Designing a minibinder against an acylphosphatase

The binder covers a patch on an acylphosphatase from Alphaproteobacteria where a helix runs beside the strands of a sheet. The patch offers greasy side chains, charged groups and exposed backbone, and the 90-residue binder meets it with its second and fourth helices. None of these binders has been made or tested, so every structure and outcome is a prediction.

Target sequence: MISDITTFSIEVKGRVQGVGYRAWVEKTAKNFDLVGWVMNCEDKSVRIKISGKKKNIKMFLIECYKGPIFSNVQDVKANETSFKKFKGFEIRF

Starting binder: SSELLRLLKKLENAPISEIAKYAREIRRFIKKNKLSEKEMKAASEVFERVKDRVEKAEKASGSVTTFNILMMILGLLSLLRFLSEKLKNQ

Each design mutates the incumbent, the best binder so far, and is compared with it. Residues belong to the binder unless labelled as the target's.

The first design is R24->T + R27->N, in helix 2. R24 forms a salt bridge with target D75, while R27 lies against target V73 and hydrogen-bonds to its backbone. With these mutations, the binder is predicted to bind far more loosely. No reliable pose emerges. Both replacements are short and neutral, so they probably cannot reach the strand as arginine does.

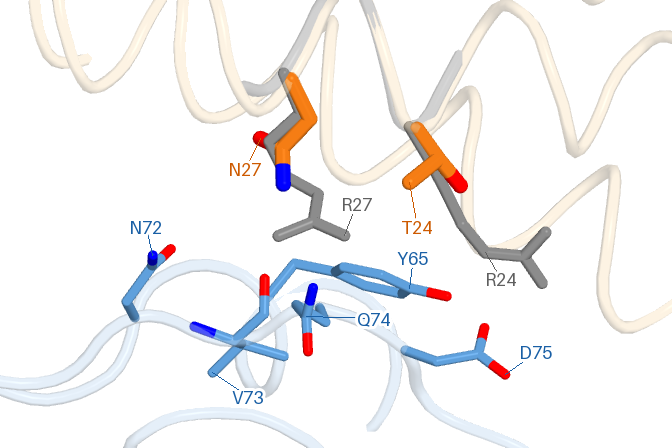
R24->T + R27->N overlaid on the earlier pose near target V73 and D75, with old side chains gray, new ones orange and target residues blue. In every panel, a dashed line is a polar contact in that particular model; the discussion ignores those that don't recur across predictions.

M71->S changes a helix 4 residue that rests on target K58 and L61. In this variant, the modelled association is far weaker than in the incumbent. Its placement is uncertain, plausibly because a small polar serine leaves that greasy surface uncovered.

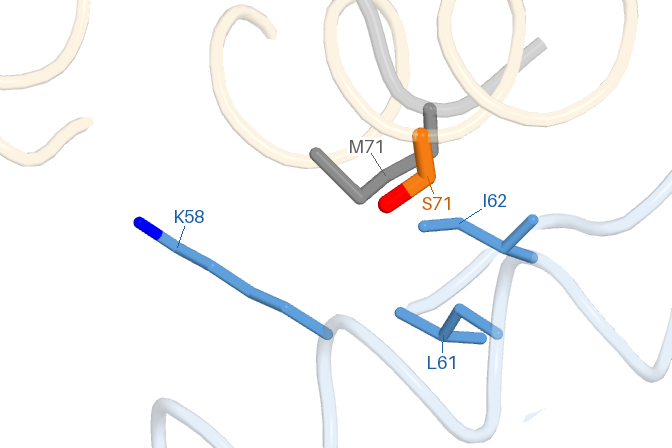
M71->S beside target K58, L61 and I62.

F82->D, further along helix 4, replaces a ring that only grazes target K66. This form is predicted to grip the target far more tightly. D82 makes a salt bridge with that lysine, which likely suits a carboxylate better than a loosely placed ring. The mutation is carried forward.

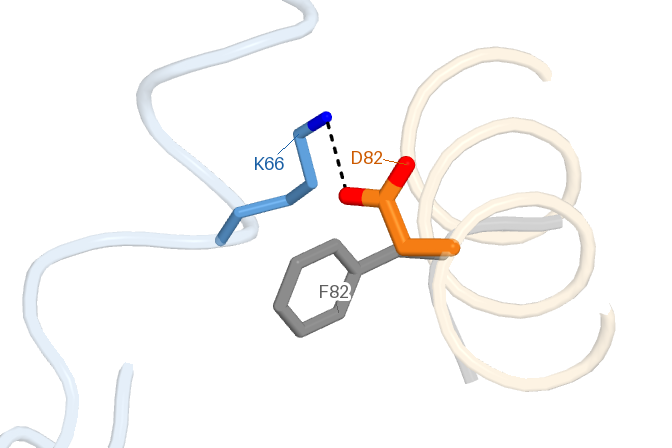
F82->D beside target K66.

R24->N + M71->R + L74->I + S78->R alters the bridge to target D75, the packing on target K58, L61 and I62, and a hydrogen bond from S78 to target K66. Against the incumbent, its computed binding is far worse. No dependable pose results. The new arginines may be repelled by the target's lysines, though no single mutation can be blamed.

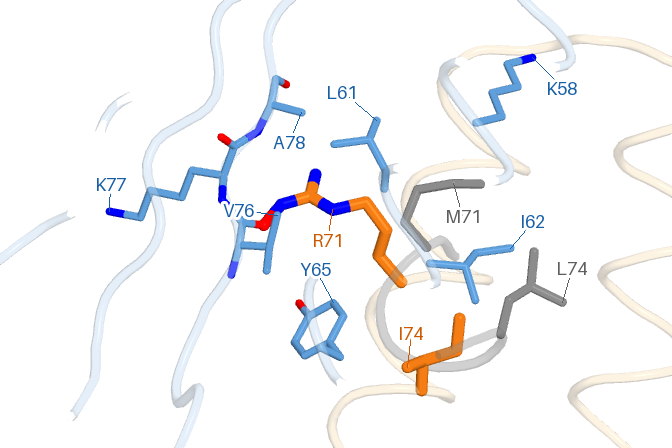
M71->R and L74->I near target K58, L61, I62 and Y65.

Next is V64->I + F67->Y + N68->G + L74->R, all in helix 4. V64 skims target A78 and N79, F67 sits on target F8, K58 and L61, N68 touches target K77 and bonds to the target's A78 backbone, and L74 covers target I62. Once these are introduced, the binder is expected to bind far more loosely. It finds no clear position. Glycine forfeits a side-chain hydrogen bond and arginine puts charge against a hydrocarbon, either of which could hurt.

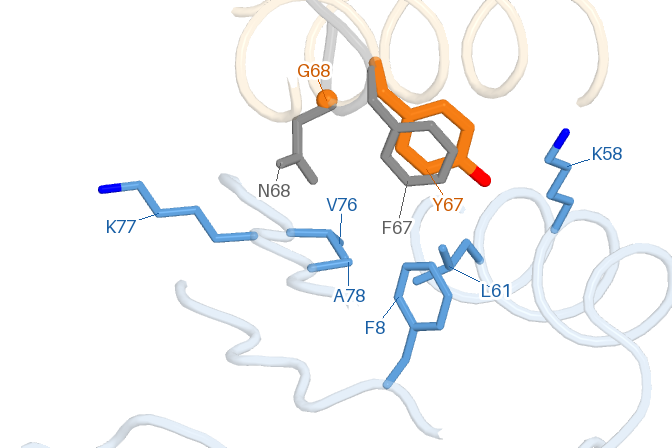
F67->Y and N68->G overlaid on the earlier pose near target F8, L61, K77 and A78.

M71->F + M72->N + L74->Y + S78->N changes residues that contact target K58 and L61, Y65, I62 and K66, respectively. The predicted hold is far weaker than the incumbent's. The pose is unresolved. Rigid rings may crowd the target's helix, while asparagine at 72 offers its tyrosine little nonpolar surface.

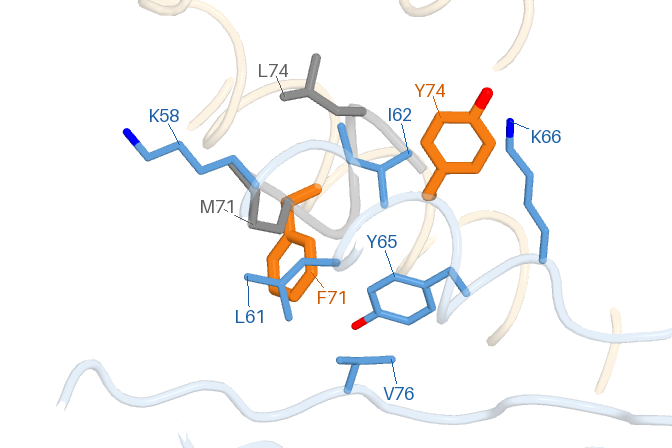
M71->F and L74->Y near target L61, I62 and Y65.

F67->Y alone adds a hydroxyl to the ring lying on target F8, K58 and L61. This form is modelled to grip far less tightly. Without a trustworthy pose, the contacts give no explanation; the hydroxyl may be hard to accommodate with this particular set of neighbours.

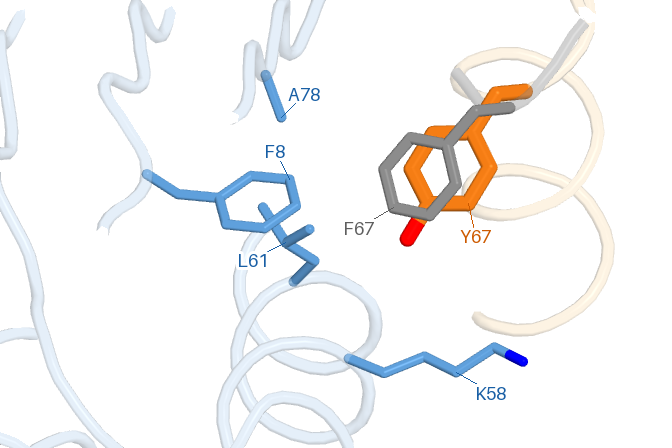
F67->Y beside target F8, K58 and L61.

M71->Q again replaces the methionine on target K58 and L61. Set against the incumbent, its predicted binding is far worse. No convincing complex forms. Glutamine is about as long as methionine, which suggests that this position needs nonpolar character as well as reach.

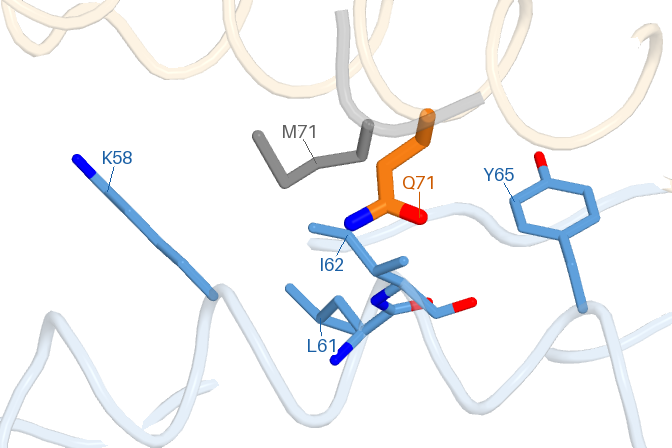
M71->Q beside target K58, L61 and I62.

R28->A + M71->I pairs that same methionine with a helix 2 arginine that has no lasting target contact. With both in place, the binder is predicted to bind more tightly. I71 nestles against target L61, I62 and Y65, while A28 stays clear. R27 trades its contacts with target N72 and V73 for packing on target Y65. A better hydrophobic fit at 71 is a plausible cause, although the two mutations are not separated. Both are kept.

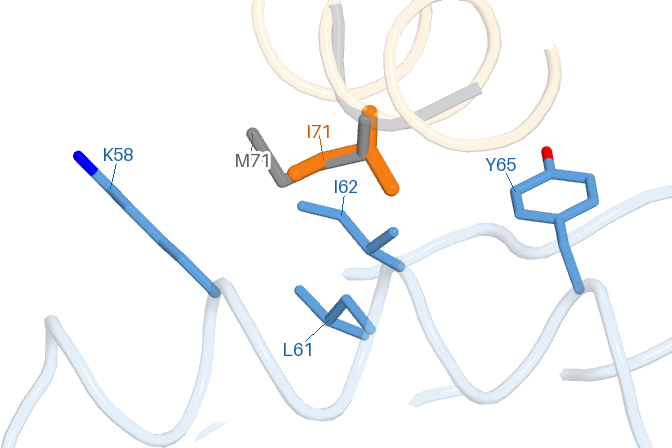
M71->I beside target L61, I62 and Y65.

R27->E + N68->K + I71->V + G75->K changes R27 on target Y65, N68 on target K77 and A78, the new isoleucine, and a glycine that brushes target I62. The computed association is far weaker than the incumbent's. No pose is credible. Added lysines on a lysine-rich surface may contribute, as may thinner packing at 71.

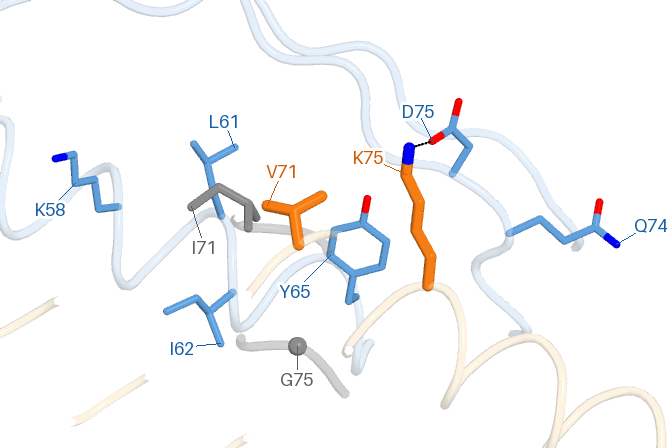
I71->V and G75->K near target L61, I62 and Y65.

R27->Y + F67->L + L74->F + D82->N replaces residues touching target Y65, F8 and L61, I62, and K66, respectively. This form is expected to grip far less tightly. The binder shifts: Y27 bonds to the target's V73 backbone, L67 meets target F8 and K58, F74 stays on target I62, and binder E58 pairs with target K58. Both D82's bridge and S78's hydrogen bond to target K66 disappear, which may outweigh the gains.

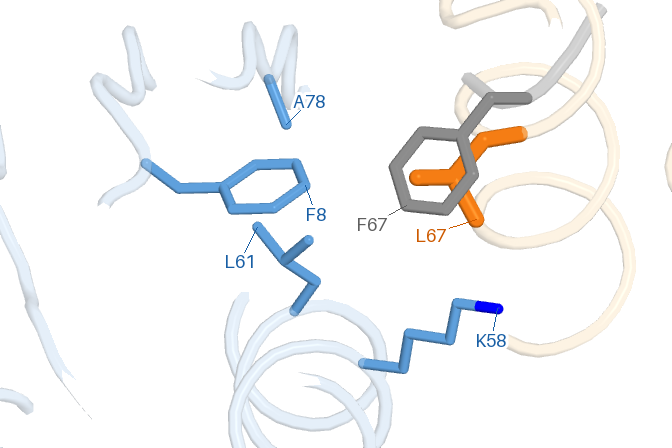
F67->L beside target F8, K58 and L61.

In K31->N + M72->L + L74->M + L79->I, the helix 2 lysine only skirts target Y65, K66 and S71 to V73. M72 rests on target Y65, L74 rests on target I62, and L79 has no regular partner. Compared with the incumbent, modelled binding is better. N31 hydrogen-bonds to target N72, L72 and M74 preserve the earlier packing, and I79 joins in on target Y65. R27 gives up packing on that ring and regains the target's V73 backbone. The added hydrogen bonds and nonpolar cover may both help, and the set is carried forward together.

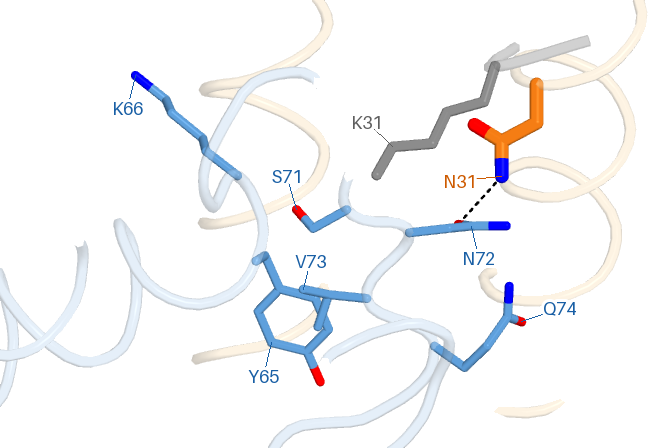
K31->N near target S71, N72 and V73.

E45->A changes a helix 3 residue without a persistent target contact. With it, the binder is predicted to bind about as before. Alanine makes no contact either, as fits a position outside the interface, and the incumbent stays.

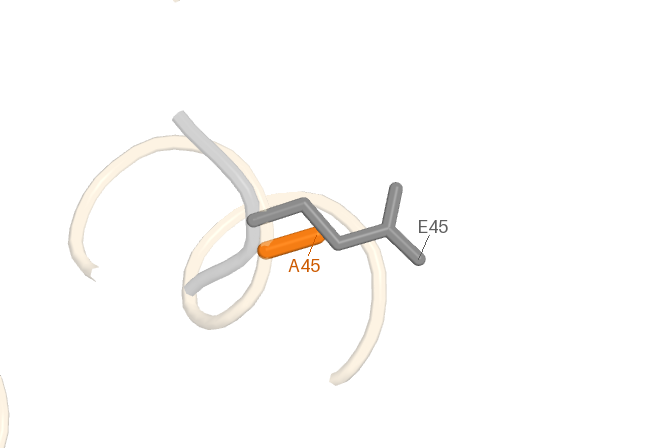
E45->A, with no target residue close enough to draw.

V64->I + F67->Y revisits the valine grazing target A78 and N79 and the ring now on target F8 and L61. The computed hold is about as strong as the incumbent's, so neither is kept. I64 settles on target A78 and N79, Y67 retains the ring's partners, and I71 adds target K58. Tyrosine's earlier cost therefore seems to depend on context, with either I64 or the intervening mutations easing it.

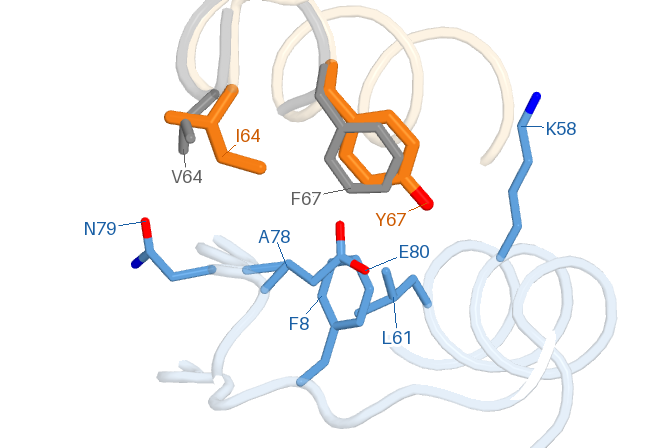
V64->I + F67->Y near target F8, L61, A78 and N79.

R27->F + I71->M + L72->M + G75->W changes the arginine bonded to the target backbone at Y65 and V73, the packing on target L61, I62 and Y65, and the glycine just within reach of the latter two. This form is predicted to grip far less tightly. It adopts a different pose, with F27 on target Q74, M71 on target I62 and Y65, M72 on target Y65, and W75 on target Y65 and Q74. Tryptophan may wedge the helices apart, and phenylalanine cannot replace arginine's hydrogen bonds.

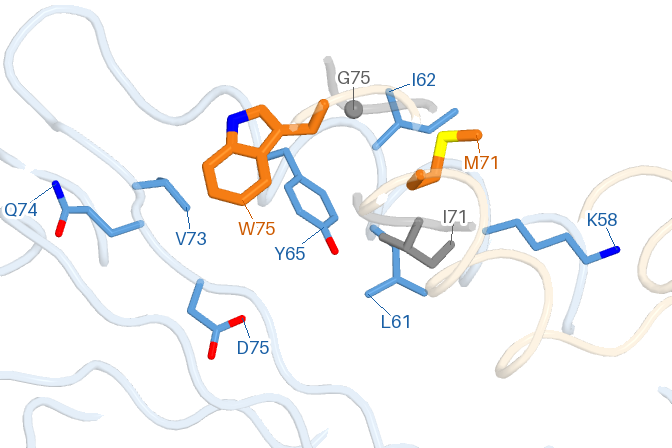
I71->M and G75->W near target I62, Y65 and Q74.

S61->T + S78->A changes a helix 3 serine with no stable contact and the serine bonded to target K66. Against the incumbent, predicted binding is roughly equivalent, and neither is retained. T61 remains uninvolved, A78 lightly touches target I62 and K66, I71 gains target K58, and R27 loses the target's Y65 backbone. The hydrogen bond from S78 appears dispensable here.

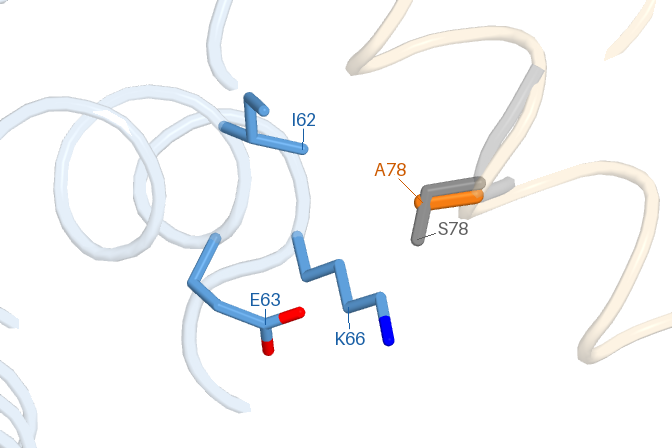
S78->A near target I62 and K66.

T65->D alters a helix 4 residue with no consistent target partner. With aspartate there, the binder is expected to bind much as before, so the incumbent stands. D65 finds no partner, though I71 picks up target K58. Negative charge apparently gains little without a cation to pair with.

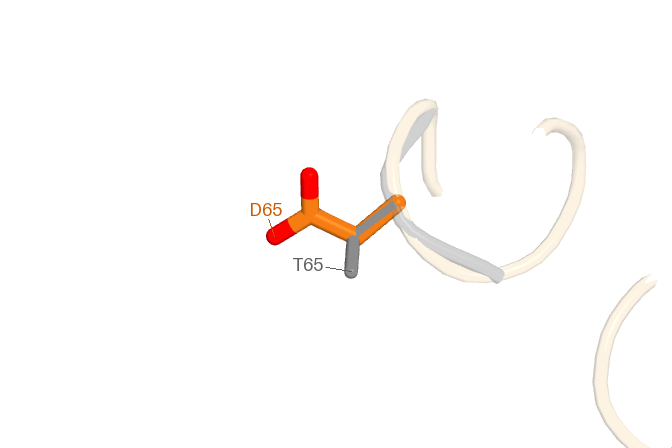
T65->D, with no target residue close enough to draw.

L70->D changes another helix 4 residue that makes no sustained target contact. The modelled association is far weaker than the incumbent's. No pose can be trusted, and lost contacts do not explain why. The leucine may support the binder's own fold, which a charge would disturb.

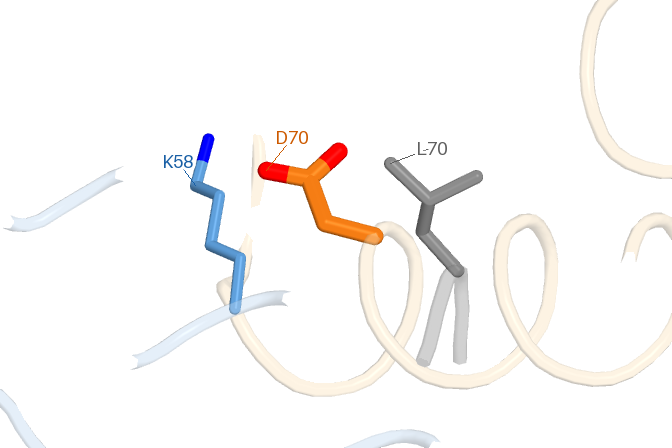
L70->D near target K58.

The best design overall carries R28->A + K31->N + M71->I + M72->L + L74->M + L79->I + F82->D. Its interface is modelled with confidence, and it is predicted to bind far better than the starting binder.

Final binder: SSELLRLLKKLENAPISEIAKYAREIRAFINKNKLSEKEMKAASEVFERVKDRVEKAEKASGSVTTFNILILIMGLLSILRDLSEKLKNQ

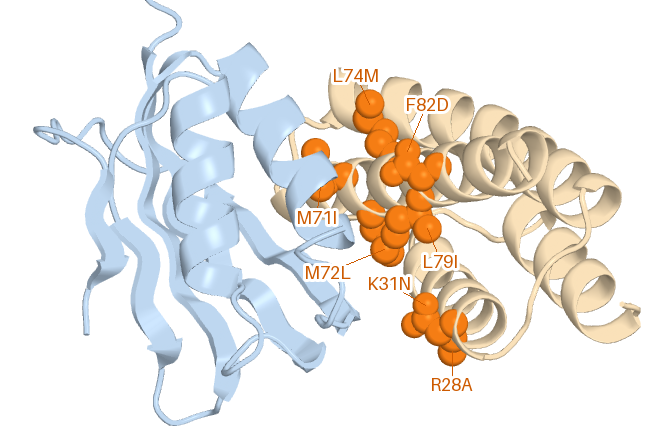
The whole final complex, with the target pale blue, the binder pale orange and side chains that differ from the start as orange spheres.

For this target, the predictions favor a nonpolar face on helix 4: an aromatic ring at 67 over target F8 and L61, and aliphatic or methionine side chains at 71, 72, 74 and 79 over target L61, I62 and Y65. Polar contacts frame that face. The clearest single gain is aspartate at 82, paired with target K66. The favored design also keeps R24 on target D75, R27 on the target's Y65 and V73 backbone, N31 on target N72 and N68 on the target's A78 backbone, though none of these is varied alone.

The predictions argue against polar side chains at 71, aspartate at 70, and shortening both arginines at 24 and 27. Bulk at 75 and extra positive charge facing the target's lysines look risky, but only on the evidence of combined mutations. Tyrosine at 67 depends on its surroundings, while positions 45, 61, 65 and 78 appear to leave room for modest changes.